# Reading a nanobody interface against a Collimonas helix-turn-helix protein

The target is a helix-turn-helix protein from Collimonas, and the binder is a nanobody. Residue numbers run sequentially along each chain.

Target sequence: MKNTDDFEKYTENANKLLDAVMARLDLKSDAALSRCLAVTPPVISKIRHGRTEIGAAMLISLHEASDLSIAELKIFLKSDGVSRMCDS

Starting nanobody sequence: QVQLVESGGGLVQPGGSLRLSCAASGFPVSDAVMNWYRQVPGQGLEWVTSIFSNGLAVYADSVKGRFTVSRDNPKSTVSLQMNSLKPEDTGVYYCMATPLDNPDEEHWGQGTQVTVSS

Modelled complex:
């Protein structure tokens, strides 16, 4: 992340990714997600509140659980967000 | 030569529906994360949705539940079904491809206008 605004965009992307994976896998809670990804619930909470990024081990768990490639996960998480083009 | 062409935009009443299409050529859509963005008048570019190669879709909160993105890999198309349209959905909608093997090489379409107005 380059700055605080970039990390806020990362956090939005991460939350949307986790929610989409939960919906695909029919996981009803962050507790269920944490068990599925073999992480602790505080790890999920830190990611959702923008206190940390998704680490390499968790990316691998996401890849295995969701059948998304690591490349796709990284592309989505690192996207620049809504400010890519100039304001009209 | 890589090309993305959007179609299906138009004028629609609030509460109406439109279906946008993005035709891709010069690369297989299966090798990219496909995205829809929109340019809202007076604002910057806003991410709308992404669809992964296996069909998993992610949506902006403002459109979740109303929009559905899909891909047809054999036809090299991505579609955006937009239901329950609101005036704030007005904008130019762009299809964008992020190749898996070169994610810095983003490909953009020319856009299609969607206008939601009574």
């Amino acid at each position: 992340m380059k700055n605080t605004d970039d990390f806020e965009k990362y956090t939005e992307n991460a939350n949307k990714l986790l929610d989409a994976v939960m919906a695909r896998l029919d996981l009803k809670s962050d507790a269920a997600l944490s068990r599925c990804l073999a992480v602790t619930p505080p790890v999920i909470s830190k990611i959702r509140h923008g206190r940390t990024e998704i680490g390499a081990a968790m990316l691998i768990s996401l890849h295995e659980a969701s059948d998304l490639s690591i490349a796709e996960l990284k592309i989505f998480l690192k996207s620049d967000g809504v400010s890519r083009m100039c304001d009209s | 030569q890589v090309q993305l062409v959007e179609s299906g935009g138009g004028l629609v009443q609030p509460g109406g529906s439109l279906r946008l299409s993005c035709a891709a050529s010069g690369f297989p859509v299966s090798d990219a994360v496909m995205n829809w963005y929109r340019q809202v008048p007076g604002q910057g570019l806003e991410w709308v949705t992404s669809i992964f190669s296996n069909g998993l879709a992610v949506y902006a909160d403002s459109v979740k539940g109303r929009f559905t993105v899909s891909r047809d890999n054999p036809k090299s198309t991505v579609s955006l079904q937009m239901n329950s349209l609101k005036p704030e959905d007005t904008g130019v909608y762009y299809c964008m491809a992020t190749p898996l093997d070169n994610p810095d090489e983003e490909h953009w379409g020319q856009g299609t206008q969607v206008t939601v107005s009574s």

Everything below is computed, not measured: the structures are models, and each edit was judged by how a structure prediction model rated the interface, with no assay involved.

## 1. V58I and L100V

Round 1 made two edits to the starting design, V58I in CDR2 and L100V in CDR3. The edited binder was predicted to form its complex with the target about as readily as before, so the template stayed as it was. Val58 had rested against the target's Lys16 and Phe76. Ile58 kept both and reached Leu17 and Ala20 as well, while Val100 still touched Glu72, as Leu100 had. Both swaps trade one greasy side chain for another of similar size, which probably explains the small effect.

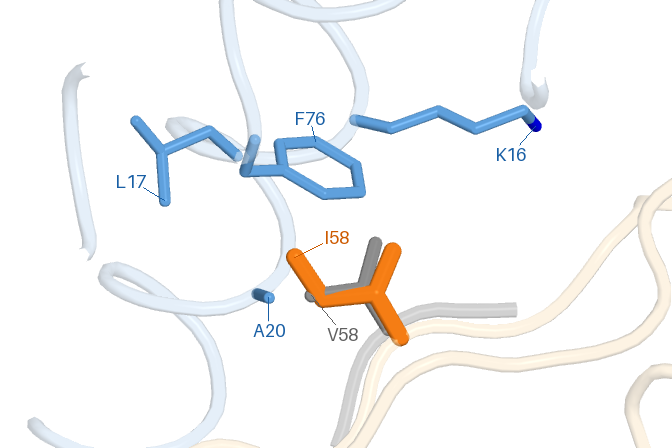
V58I in CDR2, with the old side chain in gray, the new one in orange, and the target's Lys16, Leu17, Ala20 and Phe76 in blue. Dashes in these pictures mark polar contacts in a single prediction; the text counts only contacts that most of the models share.

## 2. F52D and Y59F

Round 2 tried F52D and Y59F, both in CDR2. With them, the binder was predicted to hold the target far less firmly, and the template was kept. Phe52 had sat among the target's Leu17, Leu68, Glu72 and Phe76, whereas Tyr59 had only grazed Lys16. The model could not place the edited binder reliably, so there are no new contacts to compare. A likely factor is that Asp52 would put a negative charge among greasy residues and close to the negative Glu72.

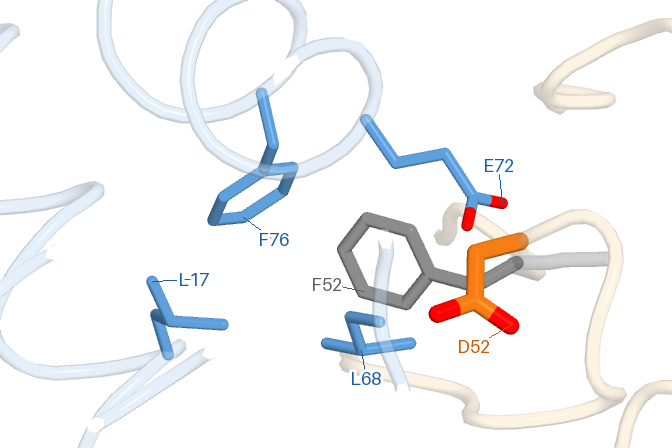
F52D laid onto the earlier design's pose, beside the target's Leu17, Leu68, Glu72 and Phe76.

## 3. V33Y and L100N

Round 3 paired V33Y in CDR1 with L100N in CDR3. The pair was predicted to leave a much weaker binder, and the template did not change. Val33 had nestled against the target's Glu72 and Ile75, and Leu100 had also touched Glu72. No trustworthy placement came back for the variant. Tyr is far bulkier than Val, so it may not have fitted where Val33 had been, though the two edits cannot be separated.

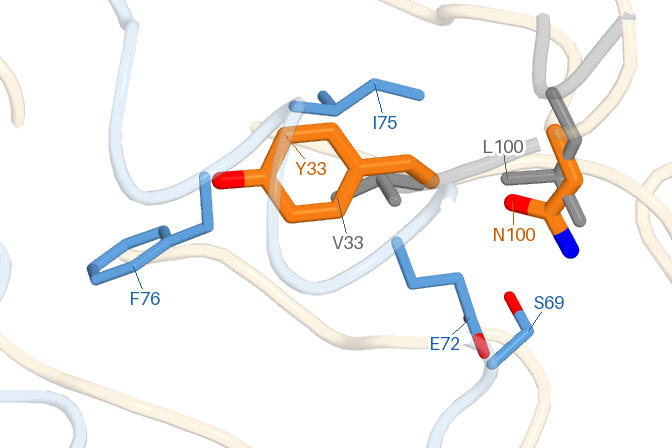
V33Y and L100N laid onto the earlier design's pose, near the target's Ser69, Glu72, Ile75 and Phe76.

## 4. N54Y, A57Q and T98S

Round 4 combined N54Y and A57Q in CDR2 with T98S in CDR3. Scoring the trio suggested much poorer binding to the target, so the template carried on unchanged. The Asn54 side chain had hydrogen-bonded to the target's backbone at Ser66 and Asp67, Ala57 had brushed Ala20, and Thr98 had lain against Ile75. The variant's pose was too uncertain to show what replaced these. One plausible contributor is the bulk of Tyr54 where a small polar side chain had been.

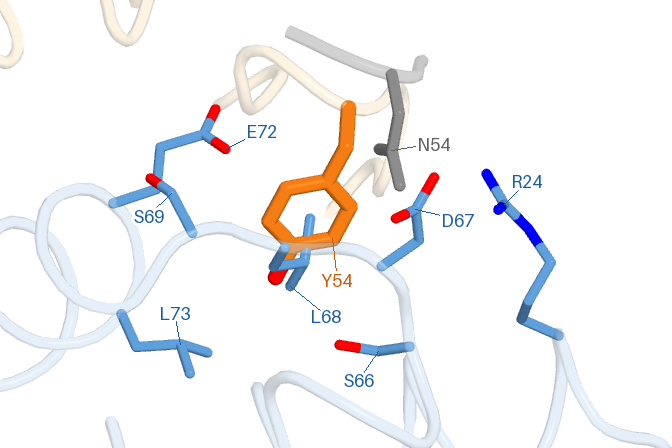
N54Y laid onto the earlier design's pose, with the target's Arg24, Ser66, Asp67, Leu68, Ser69, Glu72 and Leu73.

## 5. N54L and L56M

Round 5 changed two CDR2 residues, N54L and L56M. As for the result, the binder was predicted to end up binding far worse, and the template was retained. Leu54 lost the side-chain hydrogen bonds to the target's backbone and lay against Asp67 instead. Met56 kept Leu56's contacts with Ala20, Arg24 and Leu68, and added Val21. With position 56 still well packed, the greasy Leu54 beside a charged Asp may have been the poorer match, but that is only an inference.

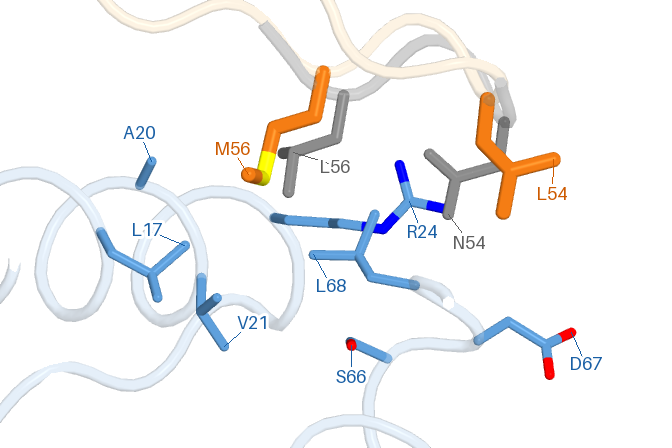
N54L and L56M in CDR2, facing the target's Leu17, Ala20, Val21, Arg24, Ser66, Asp67 and Leu68.

## 6. L56F, L100V and E106Y

Round 6 brought together L56F in CDR2 with L100V and E106Y in CDR3. Think of the set as a predicted upgrade to binding; it became the new template. Phe56 kept the target contacts of Leu56 and added Val21. Val100 touched Ile75 as well as Glu72. Tyr106 gave up Glu106's salt bridge with Arg84 but still lay against that residue. Elsewhere, Phe52 exchanged Leu17 for Leu73, and Asn54 lost its bond to Ser66. Extra greasy and aromatic surface probably helped, though no single edit can claim the gain.

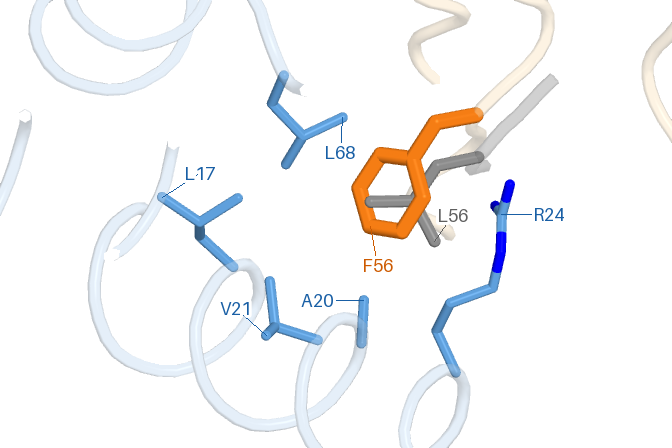
L56F in CDR2, with the target's Leu17, Ala20, Val21, Arg24 and Leu68.

## 7. F52T and P103L

Round 7 tested F52T in CDR2 and P103L in CDR3 on the new template. The edited binder was predicted to form its complex far less readily, and the edits were dropped. Phe52 now contacted the target's Leu68, Glu72, Leu73 and Phe76, while Pro103 rested on Ile75. No dependable pose emerged for the variant. Thr is much smaller than Phe and has no aromatic ring, so it probably could not cover the same greasy surface.

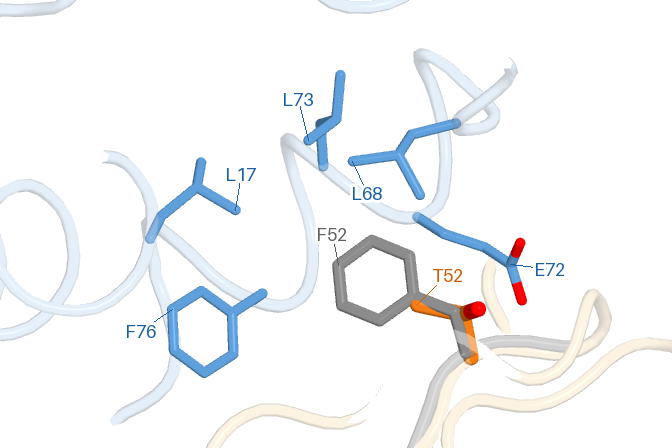
F52T laid onto the earlier design's pose, near the target's Leu17, Leu68, Glu72, Leu73 and Phe76.

## 8. S50I, F52L and T98I

Round 8 made S50I and F52L in CDR2 and T98I in CDR3. With all three, the binder was predicted to hold the target far less firmly, and the template stood. Ile50 still met the target's Phe76 and Ile98 still met Ile75, but Leu52 kept only Leu68 of Phe52's four contacts. The whole pose shifted, and framework residues Leu45 and Trp47 lost contacts with Val82 and Phe76. The smaller, non-aromatic Leu52 may have contributed, although the shift makes blame hard to assign.

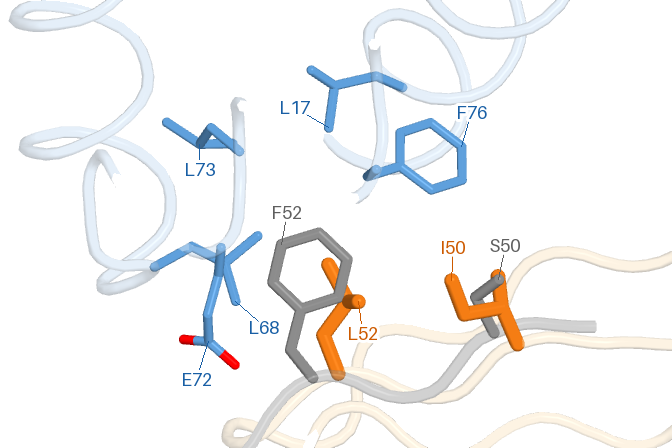
S50I and F52L in CDR2, with the target's Leu17, Leu68, Glu72, Leu73 and Phe76.

## 9. N54T and G55D

Round 9 changed neighbouring CDR2 residues, N54T and G55D. The two edits were predicted to leave a stronger binder, and they were carried forward. Thr54 lost Asn54's side-chain hydrogen bond to the target's backbone at Asp67 and merely grazed Leu68. Neither Gly55 nor Asp55 held a steady contact with the target here, though Phe56 next door gained Leu17. An acidic residue close to the target's positive Arg24 could be favorable, but the contacts do not really account for the gain.

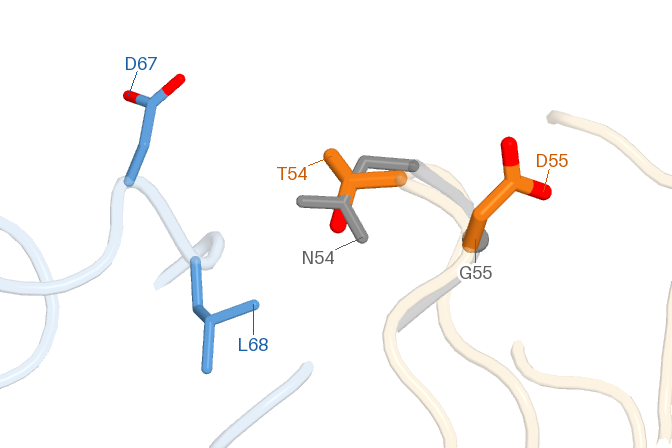
N54T and G55D in CDR2, beside the target's Asp67 and Leu68.

## 10. F52I, D104Q and Y106S

Round 10 joined F52I in CDR2 to D104Q and Y106S in CDR3. Scoring them suggested much poorer binding to the target, so the template remained. Ile52 still touched Leu68, Glu72 and Phe76 but not Leu73. Gln104 lost the backbone hydrogen bond to Arg84. Ser106 lost everything Tyr106 had: a side-chain hydrogen bond to the backbone of Asp80 and packing on Asp80, Gly81 and Arg84. Ser53's hydrogen bonds to Glu72 went too. Ser is probably just too small to do Tyr's job, but three edits share this result.

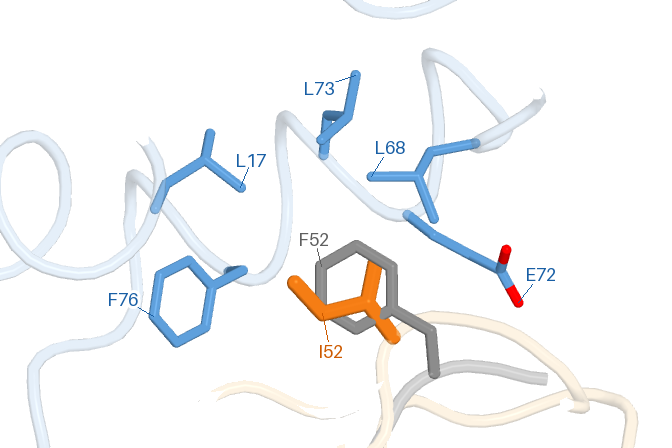
F52I in CDR2, with the target's Leu17, Leu68, Glu72, Leu73 and Phe76.

## 11. S53G and Y106E

Round 11 set S53G in CDR2 beside Y106E in CDR3. As for the outcome, the binder was predicted to end up binding far worse, and the template was kept. Gly53 retained the backbone hydrogen bond to the target's Glu72 but, without a side chain, lost the second one. Glu106 gave up Tyr106's contacts and sat near Asp80. Two negative charges in close quarters should repel, which may be part of the explanation.

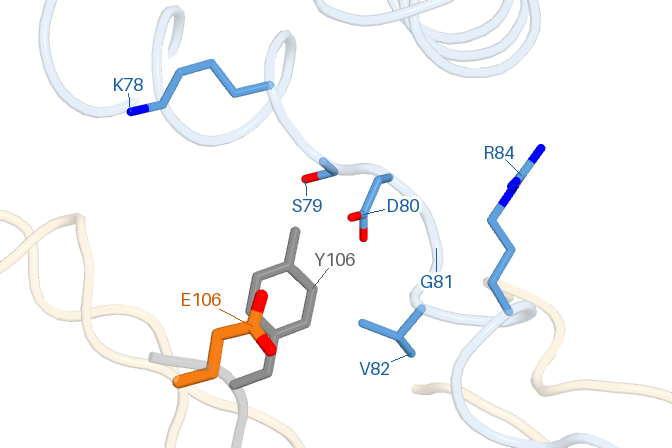
Y106E in CDR3, with the target's Lys78, Ser79, Asp80, Gly81, Val82 and Arg84.

## 12. V29F and T98I

Round 12 made V29F in CDR1 and T98I in CDR3. Think of the pair as an upgrade to predicted binding; both edits joined the template. Position 29 had no steady contact with the target before or after. Position 98 lay against Ile75 in both versions, but Ile98 offers a greasier surface than Thr98, which probably suits that neighbour better. The contact pattern hardly moved, so the contribution of each edit stays open.

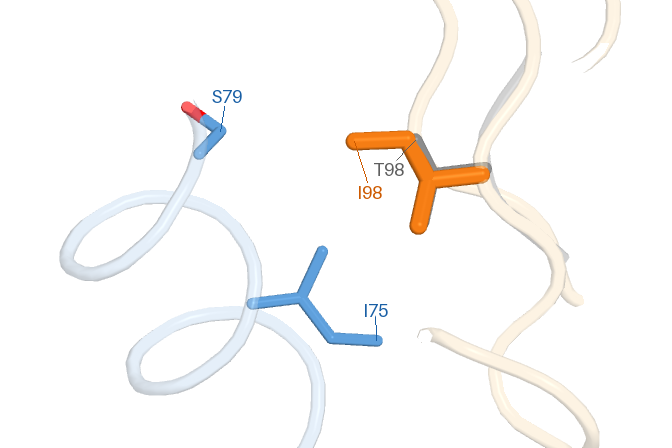
T98I in CDR3, beside the target's Ile75 and Ser79.

## 13. F52L, S53E and V58A

Round 13 altered three CDR2 residues: F52L, S53E and V58A. The edited binder was predicted to form its complex far less readily, and the template was unchanged. Phe52 had contacted the target's Leu68, Glu72, Leu73 and Phe76; Ser53 had made backbone and side-chain hydrogen bonds to Glu72; Val58 had covered Lys16, Ala20 and Phe76. The variant's pose could not be trusted. Glu53 would bring a negative charge up to Glu72, a likely source of repulsion, though the other two edits also removed bulk.

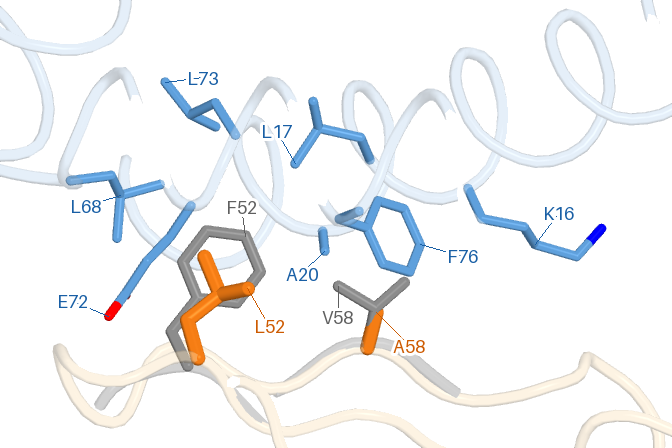
F52L and V58A laid onto the earlier design's pose, with the target's Lys16, Leu17, Ala20, Leu68, Glu72, Leu73 and Phe76.

## 14. D55Y, V58W and V100H

Round 14 combined D55Y and V58W in CDR2 with V100H in CDR3. With these edits, the binder was predicted to hold the target far less firmly, and none was kept. In the template, Asp55 now formed a salt bridge with the target's Arg24, Val58 sat on Lys16, Ala20 and Phe76, and Val100 on Glu72 and Ile75. The variant had no reliable pose. Trp is much larger than Val, so crowding at position 58 is one plausible cause among several.

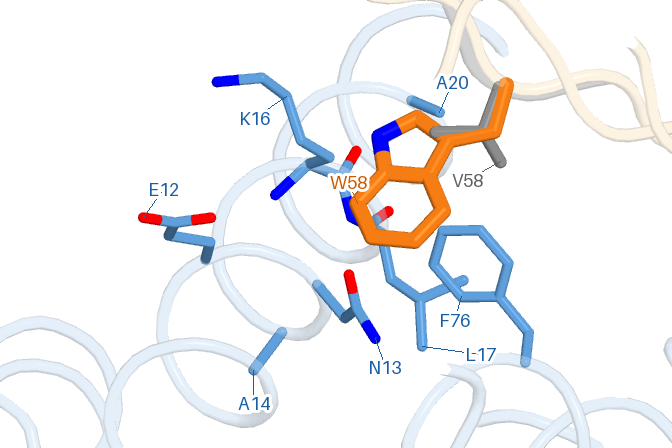
V58W laid onto the earlier design's pose, near the target's Glu12, Asn13, Ala14, Lys16, Leu17, Ala20 and Phe76.

## 15. F56L, V58F and Y106K

Round 15 put F56L and V58F in CDR2 together with Y106K in CDR3. The trio was predicted to leave a much weaker binder, and the template held its place. Leu56 lost Phe56's contacts with the target's Leu17 and Val21, while Phe58 gained Leu17. Lys106 dropped all of Tyr106's contacts and only skimmed Asp87. Position 104's backbone bond to Arg84 vanished as well. Lys lacks Tyr's aromatic ring, which may explain the loss around position 106, but not necessarily the whole result.

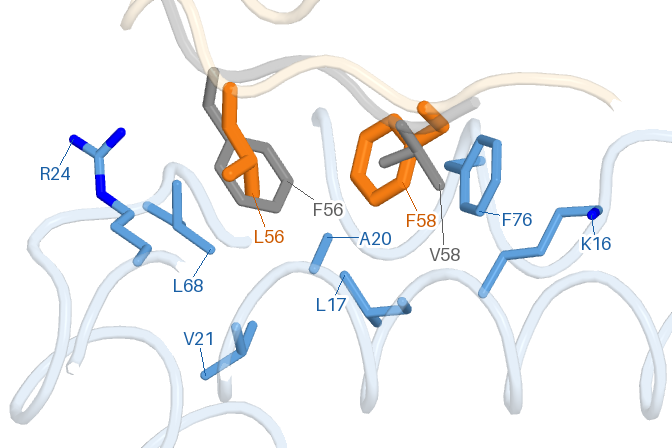
F56L and V58F in CDR2, with the target's Lys16, Leu17, Ala20, Val21, Arg24, Leu68 and Phe76.

## 16. F56V and V100P

Round 16 tried F56V in CDR2 and V100P in CDR3. Scoring the pair suggested much poorer binding to the target, so the template stayed. Val56 kept Arg24 and Leu68 but lost Leu17, Ala20 and Val21. Pro100 had no steady contact, where Val100 had met Glu72 and Ile75. Losses spread to Val33, Tyr37 and Asp104. Val is much smaller than Phe and probably left part of the greasy surface uncovered; Pro100's share is unknown.

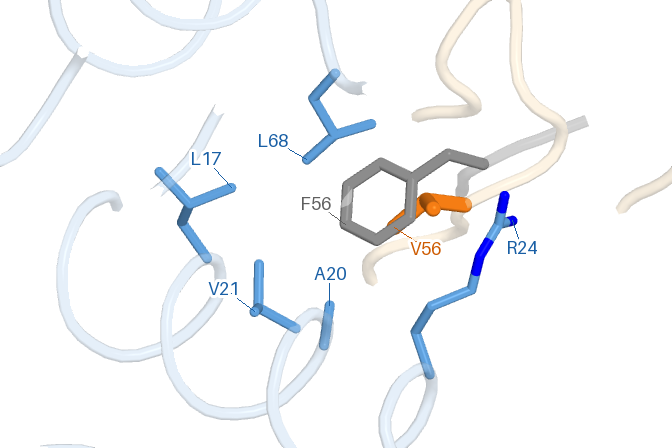
F56V in CDR2, with the target's Leu17, Ala20, Val21, Arg24 and Leu68.

## 17. V33K and V100R

Round 17 introduced two positive residues, V33K in CDR1 and V100R in CDR3. As for their effect, the binder was predicted to end up binding far worse, and the template was retained. Val33 and Val100 had both rested on the target's Glu72 and Ile75. The model gave no dependable placement for the variant. Lys and Arg might have been drawn to Glu72, but long charged side chains are probably a poor match for greasy Ile75.

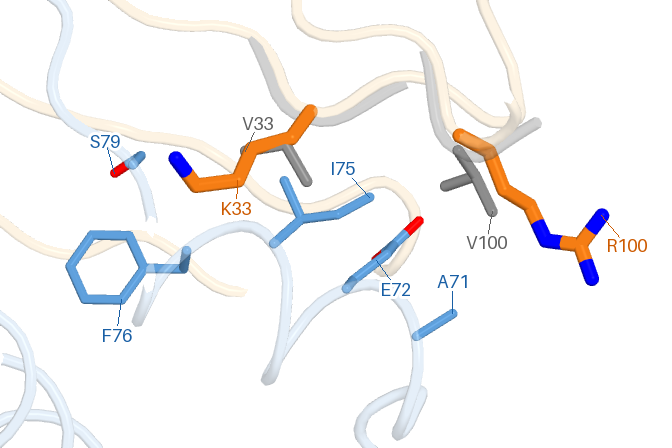
V33K and V100R laid onto the earlier design's pose, near the target's Ala71, Glu72, Ile75, Phe76 and Ser79.

## 18. D55S and D104K

Round 18 replaced two acidic residues, with D55S in CDR2 and D104K in CDR3. Think of the pair as neutral for predicted binding; the template did not change. Ser55 lost Asp55's salt bridge with the target's Arg24. Lys104 kept the hydrogen bond to Arg84, which is made by the binder's backbone and so does not depend directly on the side chain. The salt bridge was probably worth little on balance, or its loss was offset.

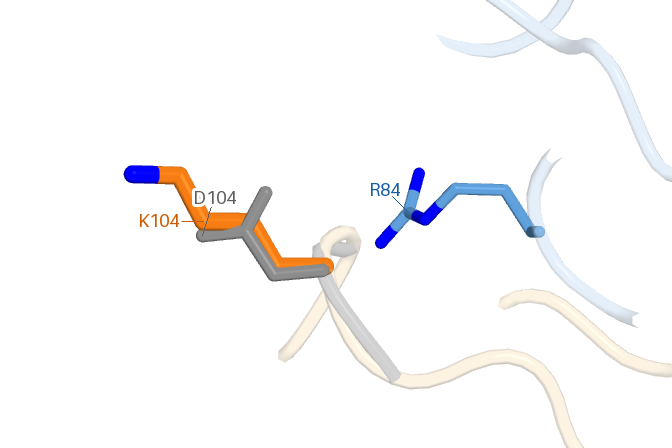
D104K in CDR3, beside the target's Arg84.

## 19. D55T and A57P

Round 19 made D55T and A57P, both in CDR2. The edited binder was predicted to form its complex about as readily as before, so the template remained in place. Thr55 lost the salt bridge with the target's Arg24, Pro57 only grazed Ala20 and Arg24, and Phe56 let go of Leu17. Thr is uncharged and cannot replace Asp's salt bridge, yet the prediction scarcely moved, which suggests that this bridge was not essential.

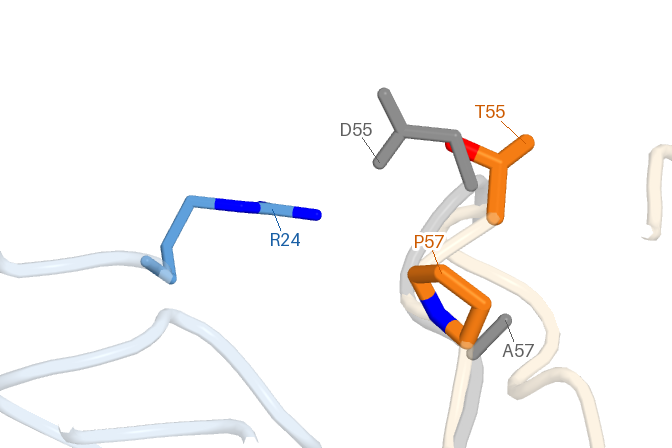
D55T and A57P in CDR2, near the target's Arg24.

## The best design and what this target wants

The best design was the template set in round 12. It carries V29F, N54T, G55D, L56F, T98I, L100V and E106Y, and is predicted to bind far better than the start.

Final nanobody sequence: QVQLVESGGGLVQPGGSLRLSCAASGFPFSDAVMNWYRQVPGQGLEWVTSIFSTDFAVYADSVKGRFTVSRDNPKSTVSLQMNSLKPEDTGVYYCMAIPVDNPDEYHWGQGTQVTVSS

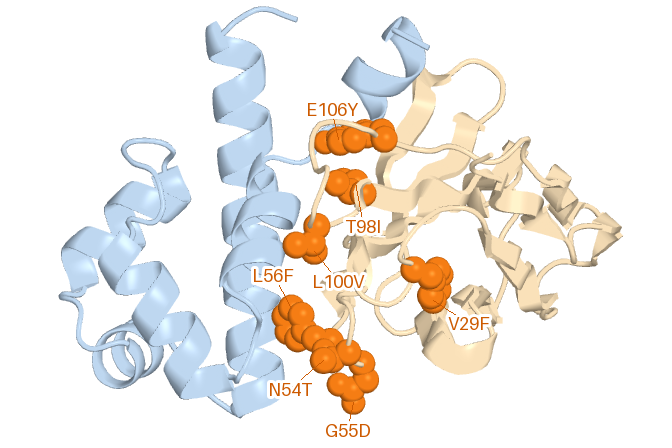
The whole final complex, with the target in pale blue, the binder in pale orange, and the side chains that differ from the start as orange spheres.

The predictions favor a greasy, partly aromatic binder surface against the target's helices, with polar groups in a few set places. Most edits came in groups, so these lessons are tendencies.

Position 52 favors Phe, over Leu68, Glu72, Leu73 and Phe76. Asp, Thr, Leu and Ile all appeared in much weaker variants, always with other edits. Phe also looks best at 56, where it spans Leu17 to Leu68; the sets that later shrank it to Leu or Val fared far worse.

Positions 33, 58, 98 and 100 suit compact greasy side chains: Val at 33, Val or probably Ile at 58, Ile at 98, and Val or Leu at 100. Large, polar or charged replacements there kept turning up in failing combinations.

At 106, Tyr is favored for its reach across Asp80, Gly81 and Arg84. Ser, Glu and Lys each lost that packing. Ser at 53 is worth keeping for its hydrogen bonds to Glu72, and added negative charge there is best avoided.

Some positions are more forgiving. Asp55 can pair with Arg24, but Ser or Thr did about as well in combination. Position 104 accepted Lys while its backbone bond survived. Thr at 54 was part of an improvement despite losing a hydrogen bond, while Tyr and Leu there appeared only in much weaker sets.